Side-chain preferences of a minibinder against a Microbacterium PhzA/PhzB family protein

The surface covered by the binder combines an exposed strand, a helical face bearing aromatic side chains, and neighbouring loops. It belongs to a PhzA/PhzB family protein from Microbacterium sp., and the binder is a miniprotein of 90 residues. All structures and outcomes described here are computed, and none has been confirmed by experiment.

Target sequence: MSSVDSEADRERERNRATVRRFFELPICDERRALYAEDGVKEMATHGMRWTGQEALRRGDEYNLQFDSGWHHKEPTIWATEDPKVFWVEVDGEGARSFGGCDPLPVGGPYVFRITLDNGKIKLLREWSVKPTPPQ

Starting binder sequence: MISKEEAKKIFEEIEREIKELKKQGKSYLEIVEHVVKRLEEYPPETRKEVAKVVLEKYGFSEMELRSSDPEVVATLIVDLVLGKLAKEEK

Initially, the binder's loop from Gly59 to Arg66 runs along the target's strand at Gly47 to Trp50 and meets its helix at Arg58 and Tyr62. The binder's fourth helix lies across the target's Tyr62, Phe66 and Gly99, while its second helix reaches the target's Phe98 and Pro133. Each variant is made from, and compared with, the best design so far, called the template.

The model estimates that isoleucine in place of the binder's loop residue Met63 leaves binding about the same. Methionine rests on the target's Met48 and Trp50, whereas isoleucine touches Trp50 and Tyr62. One hydrophobic contact seems to replace another, and the starting design remains the template.

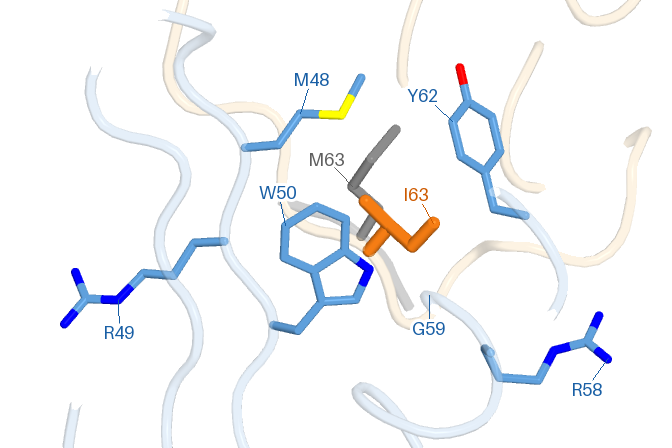
Isoleucine in place of Met63 near the target's Met48, Trp50 and Tyr62, with the old side chain gray, the new one orange and target residues blue. Throughout, dashed lines are the polar contacts of just the one model drawn; the text counts only contacts that most of the models share.

The variant with aspartate in place of Gly83, in the binder's fourth helix, wins on predicted affinity by a wide margin. Glycine makes no lasting contact, but aspartate hydrogen-bonds to the target's Gln65 and lies against its Phe66. Replacing a flexible glycine may also steady the helix. This variant becomes the template.

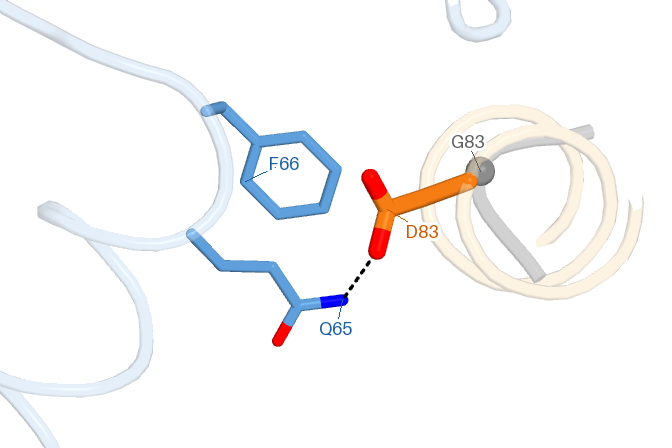
Aspartate in place of Gly83, beside the target's Gln65 and Phe66.

With methionine in place of Val32, serine in place of Glu71 and tyrosine in place of Leu80, the binder is predicted to be far inferior. In the template, only Leu80 of these helical residues touches the target steadily, at Phe66. The variant cannot be placed reliably, so no single swap can be blamed, and all are dropped.

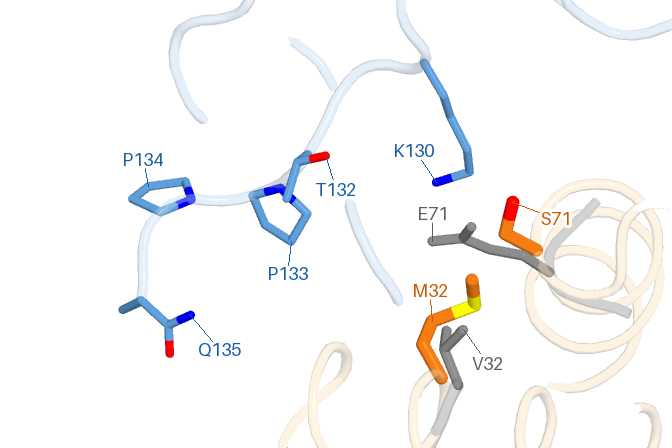
Serine in place of Glu71 and methionine in place of Val32, with the target's Lys130 and Thr132 to Gln135.

Given isoleucine in place of Leu29, lysine in place of Glu71 and glutamine in place of Leu82, the binder is expected to grip much worse. Its residue 29 shifts from the target's Pro133 to Gln135, while residue 82 stays on the target's Gly99. Lys71 finds no steady partner and might be repelled by the target's Lys130, but the effects cannot be separated. The template stands.

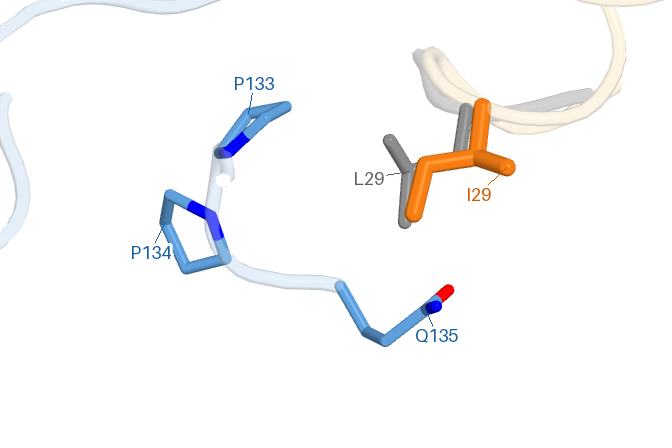
Isoleucine in place of Leu29, near the target's Pro133, Pro134 and Gln135.

With alanine in place of the binder's loop residue Phe60, the modelled interface is far less stable. The ring lies against the target's Arg58 and Tyr62, and alanine holds neither. A methyl group is probably too small to cover this patch, and the swap is discarded.

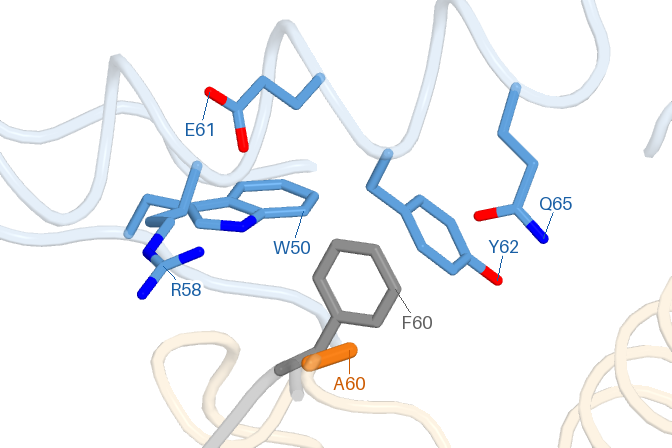
Alanine in place of Phe60, with the target's Trp50, Arg58 and Tyr62.

Valine in place of Asp79, in the binder's fourth helix, is estimated to diminish binding greatly. Aspartate sits against the target's Phe66, and the variant yields no dependable binding geometry. Valine's poor fit to helices or the lost charge could be responsible. Asp79 stays.

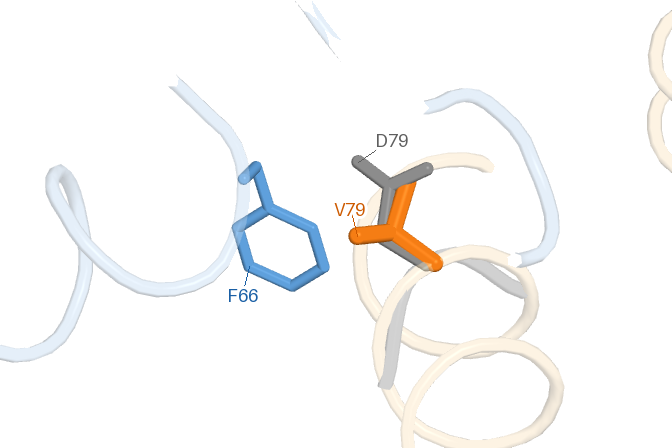
Valine in place of Asp79 beside the target's Phe66, with the variant laid onto the earlier design's pose.

The variant with glutamate in place of Val72, in the same helix, loses on computed affinity. Glutamate keeps valine's contact with the target's His46, adds a hydrogen bond to it and forms a salt bridge with the target's Lys130. These gains may not repay the cost of stripping water from a charged group, and valine is retained.

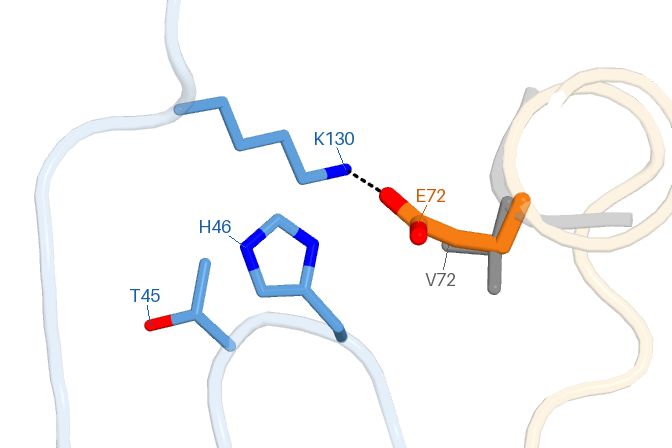
Glutamate in place of Val72, near the target's His46 and Lys130.

Tryptophan in place of Tyr28, in the binder's second helix, gives an equivalent binder in the prediction. Tyrosine rests on the target's Phe98, and the larger ring also reaches Thr132 and Pro133. The site appears to have room for it without rewarding it, so the template is unchanged.

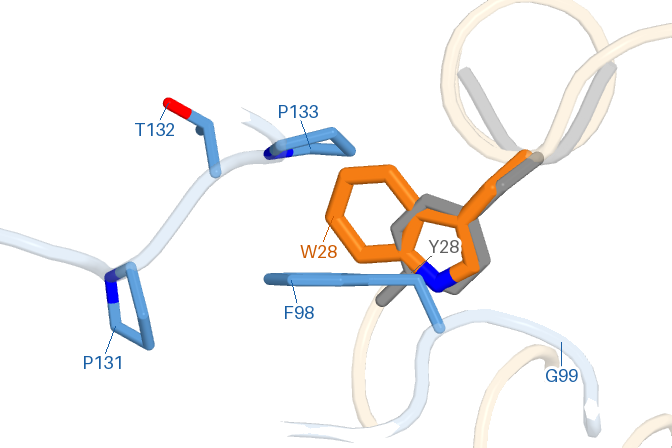
Tryptophan in place of Tyr28, with the target's Phe98, Thr132 and Pro133.

With glycine in place of Lys87, late in its fourth helix, the binder is predicted to hold the target much worse. Lysine only grazes the target's Gln65, and glycine loses even that. So small a contact hardly explains the loss, which may involve charge or helix stability. Lysine is kept.

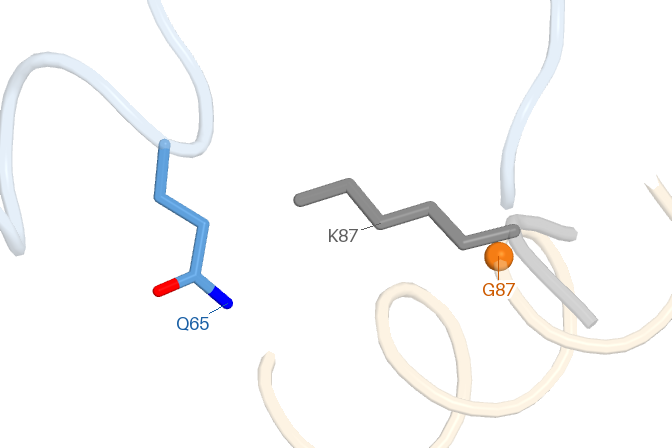
Glycine in place of Lys87, near the target's Gln65.

Alanine in place of Glu71, early in that helix, leaves the computed interface much less stable. Glutamate has no steady partner in this template, and alanine merely brushes the target's Lys130, so the contacts offer little explanation. Glu71 does pair with that lysine in the starting design, suggesting that its charge matters, and it stays.

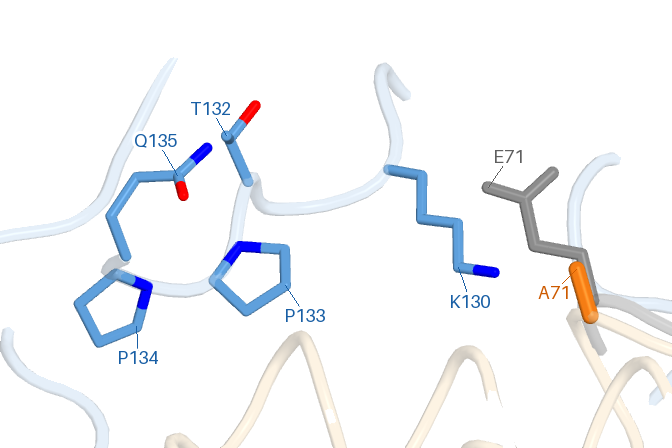
Alanine in place of Glu71, with the target's Lys130 and Thr132 to Gln135.

The model estimates that phenylalanine in place of the binder's Tyr28 weakens binding. The ring keeps the target's Phe98 and adds Gly99 and Pro133, so lost packing is not the evident cause. Tyrosine and tryptophan both carry a polar group that phenylalanine lacks, which may matter here. The swap is not adopted.

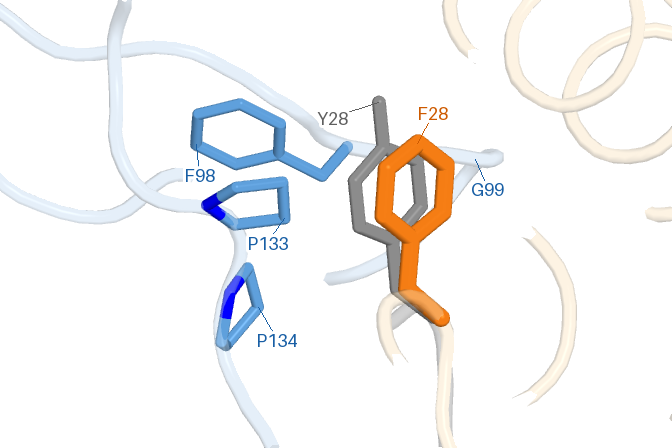
Phenylalanine in place of Tyr28, with the target's Phe98, Gly99 and Pro133.

Against the template, the variant with phenylalanine in place of the binder's loop residue Arg66 wins on predicted affinity. Arginine puts a positive charge beside the target's Arg49. Phenylalanine preserves the backbone hydrogen bond to the target's Gly47 and spreads over its Glu42, Met48 and Arg49, while the binder's Glu64 gains a salt bridge to Arg49. Relief of repulsion is a likely contributor, and this variant becomes the template.

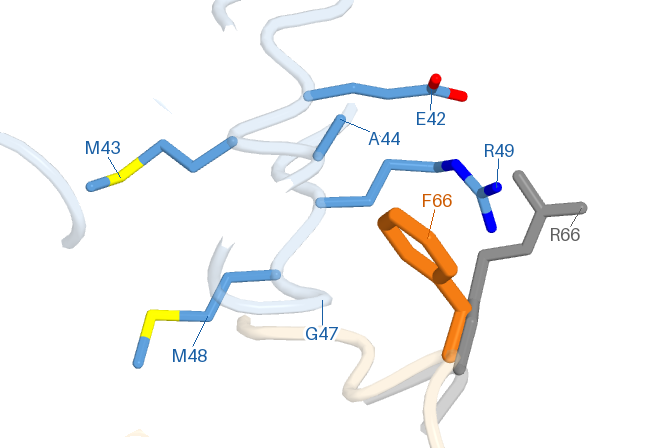
Phenylalanine in place of Arg66, with the target's Glu42, Gly47, Met48 and Arg49.

With serine in place of Asp83, the binder is expected to prove equivalent. Serine only skims the target's Gln65 and Phe66, but the binder's Lys87 takes over hydrogen bonding to Gln65. The earlier gain over glycine therefore seems not to require a negative charge. The template keeps aspartate.

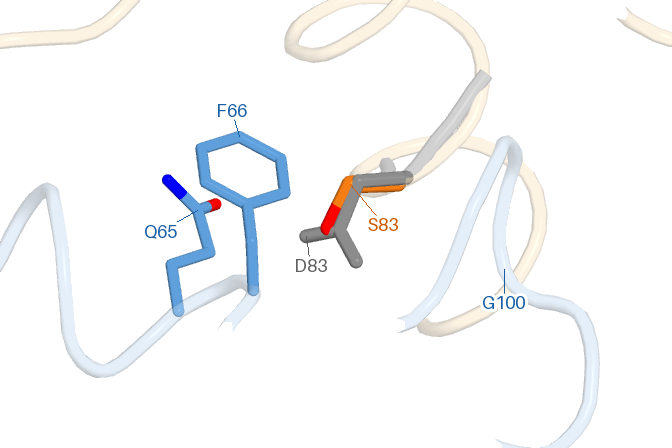
Serine in place of Asp83, near the target's Gln65 and Phe66.

Carrying methionine in place of Lys87, the binder grips far worse in the model. Methionine settles on the target's Gln65 and Phe66, more contact than lysine makes, but the binder's Met63 and Leu76 lose the target's Tyr62 and its Tyr28 loses Gly99. Since glycine also fares badly, lysine's charge may be what counts, and it is retained.

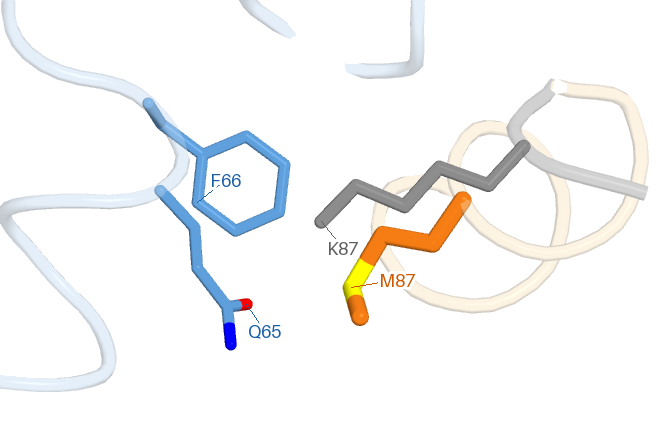
Methionine in place of Lys87, beside the target's Gln65 and Phe66.

With glutamate in place of Lys22, valine in place of Phe60 and aspartate in place of the binder's Phe66, the predicted interface is more stable. Residue 22, in the binder's first helix, gives up a glancing contact with the target's Gly99. Val60 covers the target's Trp50 and Tyr62, which alanine does not, and Asp66 keeps the backbone bond to the target's Gly47 while forming a salt bridge with Arg49. The binder's Glu71 also pairs with the target's Lys130 again. No swap can be credited alone, and all three enter the template.

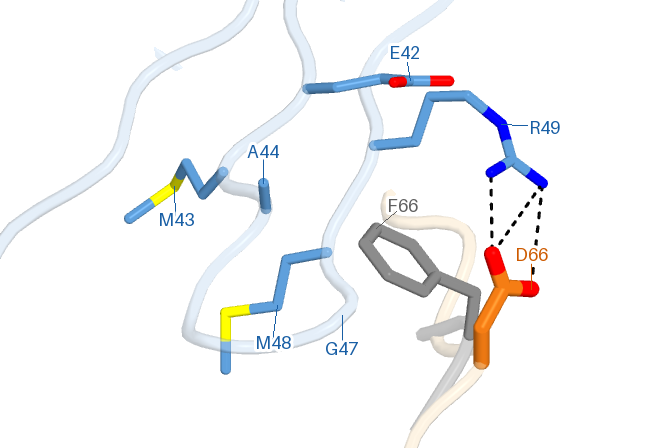
Aspartate in place of the binder's Phe66, with the target's Gly47, Met48 and Arg49.

Aspartate in place of Glu71, asparagine in place of Asp83 and serine in place of Ala86, all in the binder's fourth helix, are together estimated to diminish binding. Asn83 still hydrogen-bonds to the target's Gln65, and Ser86 adds a bond to the backbone of its Gly100, but the shorter Asp71 loses the target's Lys130. That broken salt bridge is a possible cause, though untested alone. The template stands.

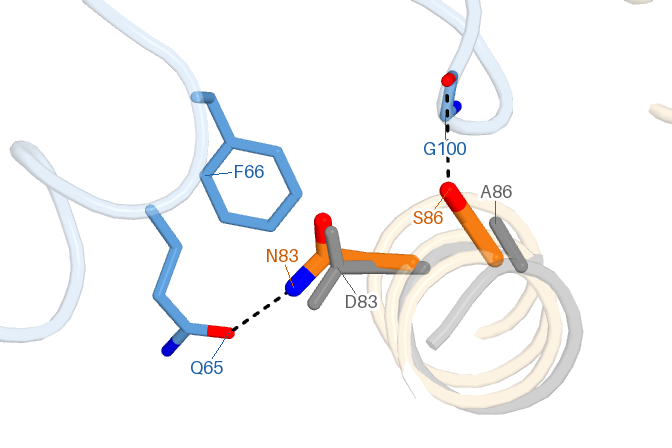
Asparagine in place of Asp83 and serine in place of Ala86, with the target's Gln65, Phe66 and Gly100.

The variant with asparagine in place of Tyr28, isoleucine in place of Thr75 and glutamate in place of Asp83 loses heavily on predicted affinity. The swaps remove the binder's ring from the target's Phe98 and Pro133, remove a hydroxyl that bonds to its Lys130, and lengthen the side chain facing its Gln65. No trustworthy complex emerges to distinguish these effects, and none of the swaps is kept.

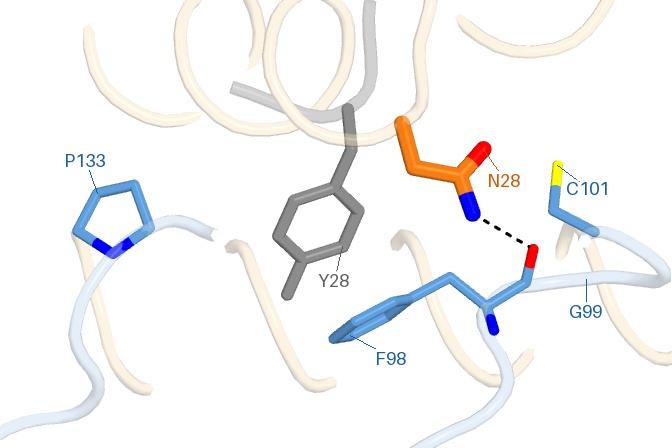
Asparagine in place of Tyr28, with the target's Phe98, Gly99 and Pro133.

With aspartate in place of its loop residue Glu62, the binder is predicted to be inferior. Aspartate forms a salt bridge with the target's Arg58 and avoids the like charge of its Glu54, but loses Trp50. The binder's Val60 also leaves Trp50, and its Met63 and Glu64 lose the target's Tyr62 and Thr51, respectively. The longer glutamate seems to seat the loop better, and it stays.

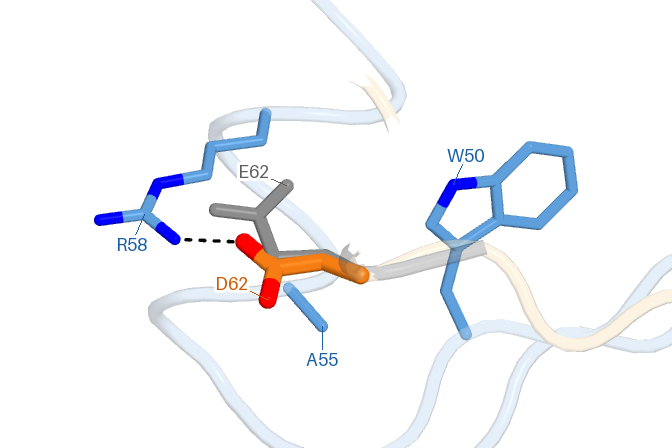
Aspartate in place of Glu62, with the target's Trp50, Ala55 and Arg58.

The best design overall has glutamate in place of Lys22, valine in place of Phe60, aspartate in place of Arg66 and aspartate in place of Gly83. Its interface is modelled with confidence, and it is predicted to bind far better than the starting design.

Final binder sequence: MISKEEAKKIFEEIEREIKELEKQGKSYLEIVEHVVKRLEEYPPETRKEVAKVVLEKYGVSEMELDSSDPEVVATLIVDLVLDKLAKEEK

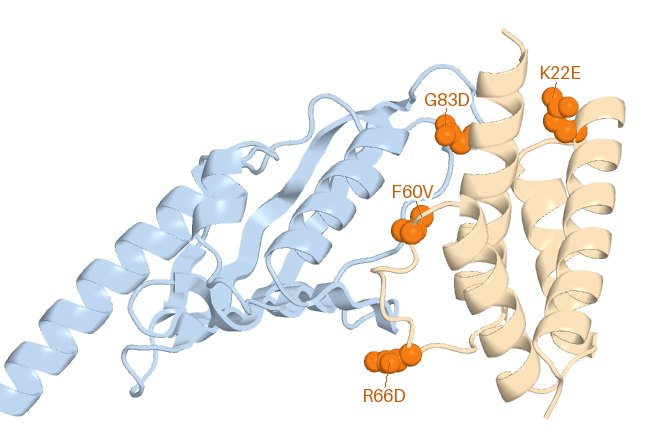
The whole final complex, with the target pale blue, the binder pale orange and side chains that differ from the start as orange spheres.

For this target, the predictions favor a binder loop whose residues 64 and 66 pair through their backbones with the target's Arg49 and Gly47. They favor hydrophobic side chains at binder positions 60 and 63, larger than alanine at 60, over the target's Trp50 and Tyr62, with a full-length glutamate at binder position 62. Beside the target's Arg49, binder position 66 does better with phenylalanine, or with aspartate among accompanying swaps, than with arginine.

In the binder's helices, the predictions favor tyrosine or tryptophan at 28 against the target's Phe98, glutamate at 71 near its Lys130, valine at 72 on its His46, and aspartate at 79 beside its Phe66. Facing the target's Gln65, they favor a small polar residue at 83 and lysine at 87. They argue against glycine at either of these last positions, against a charge at 72, and against accepting a swap simply because it adds contacts.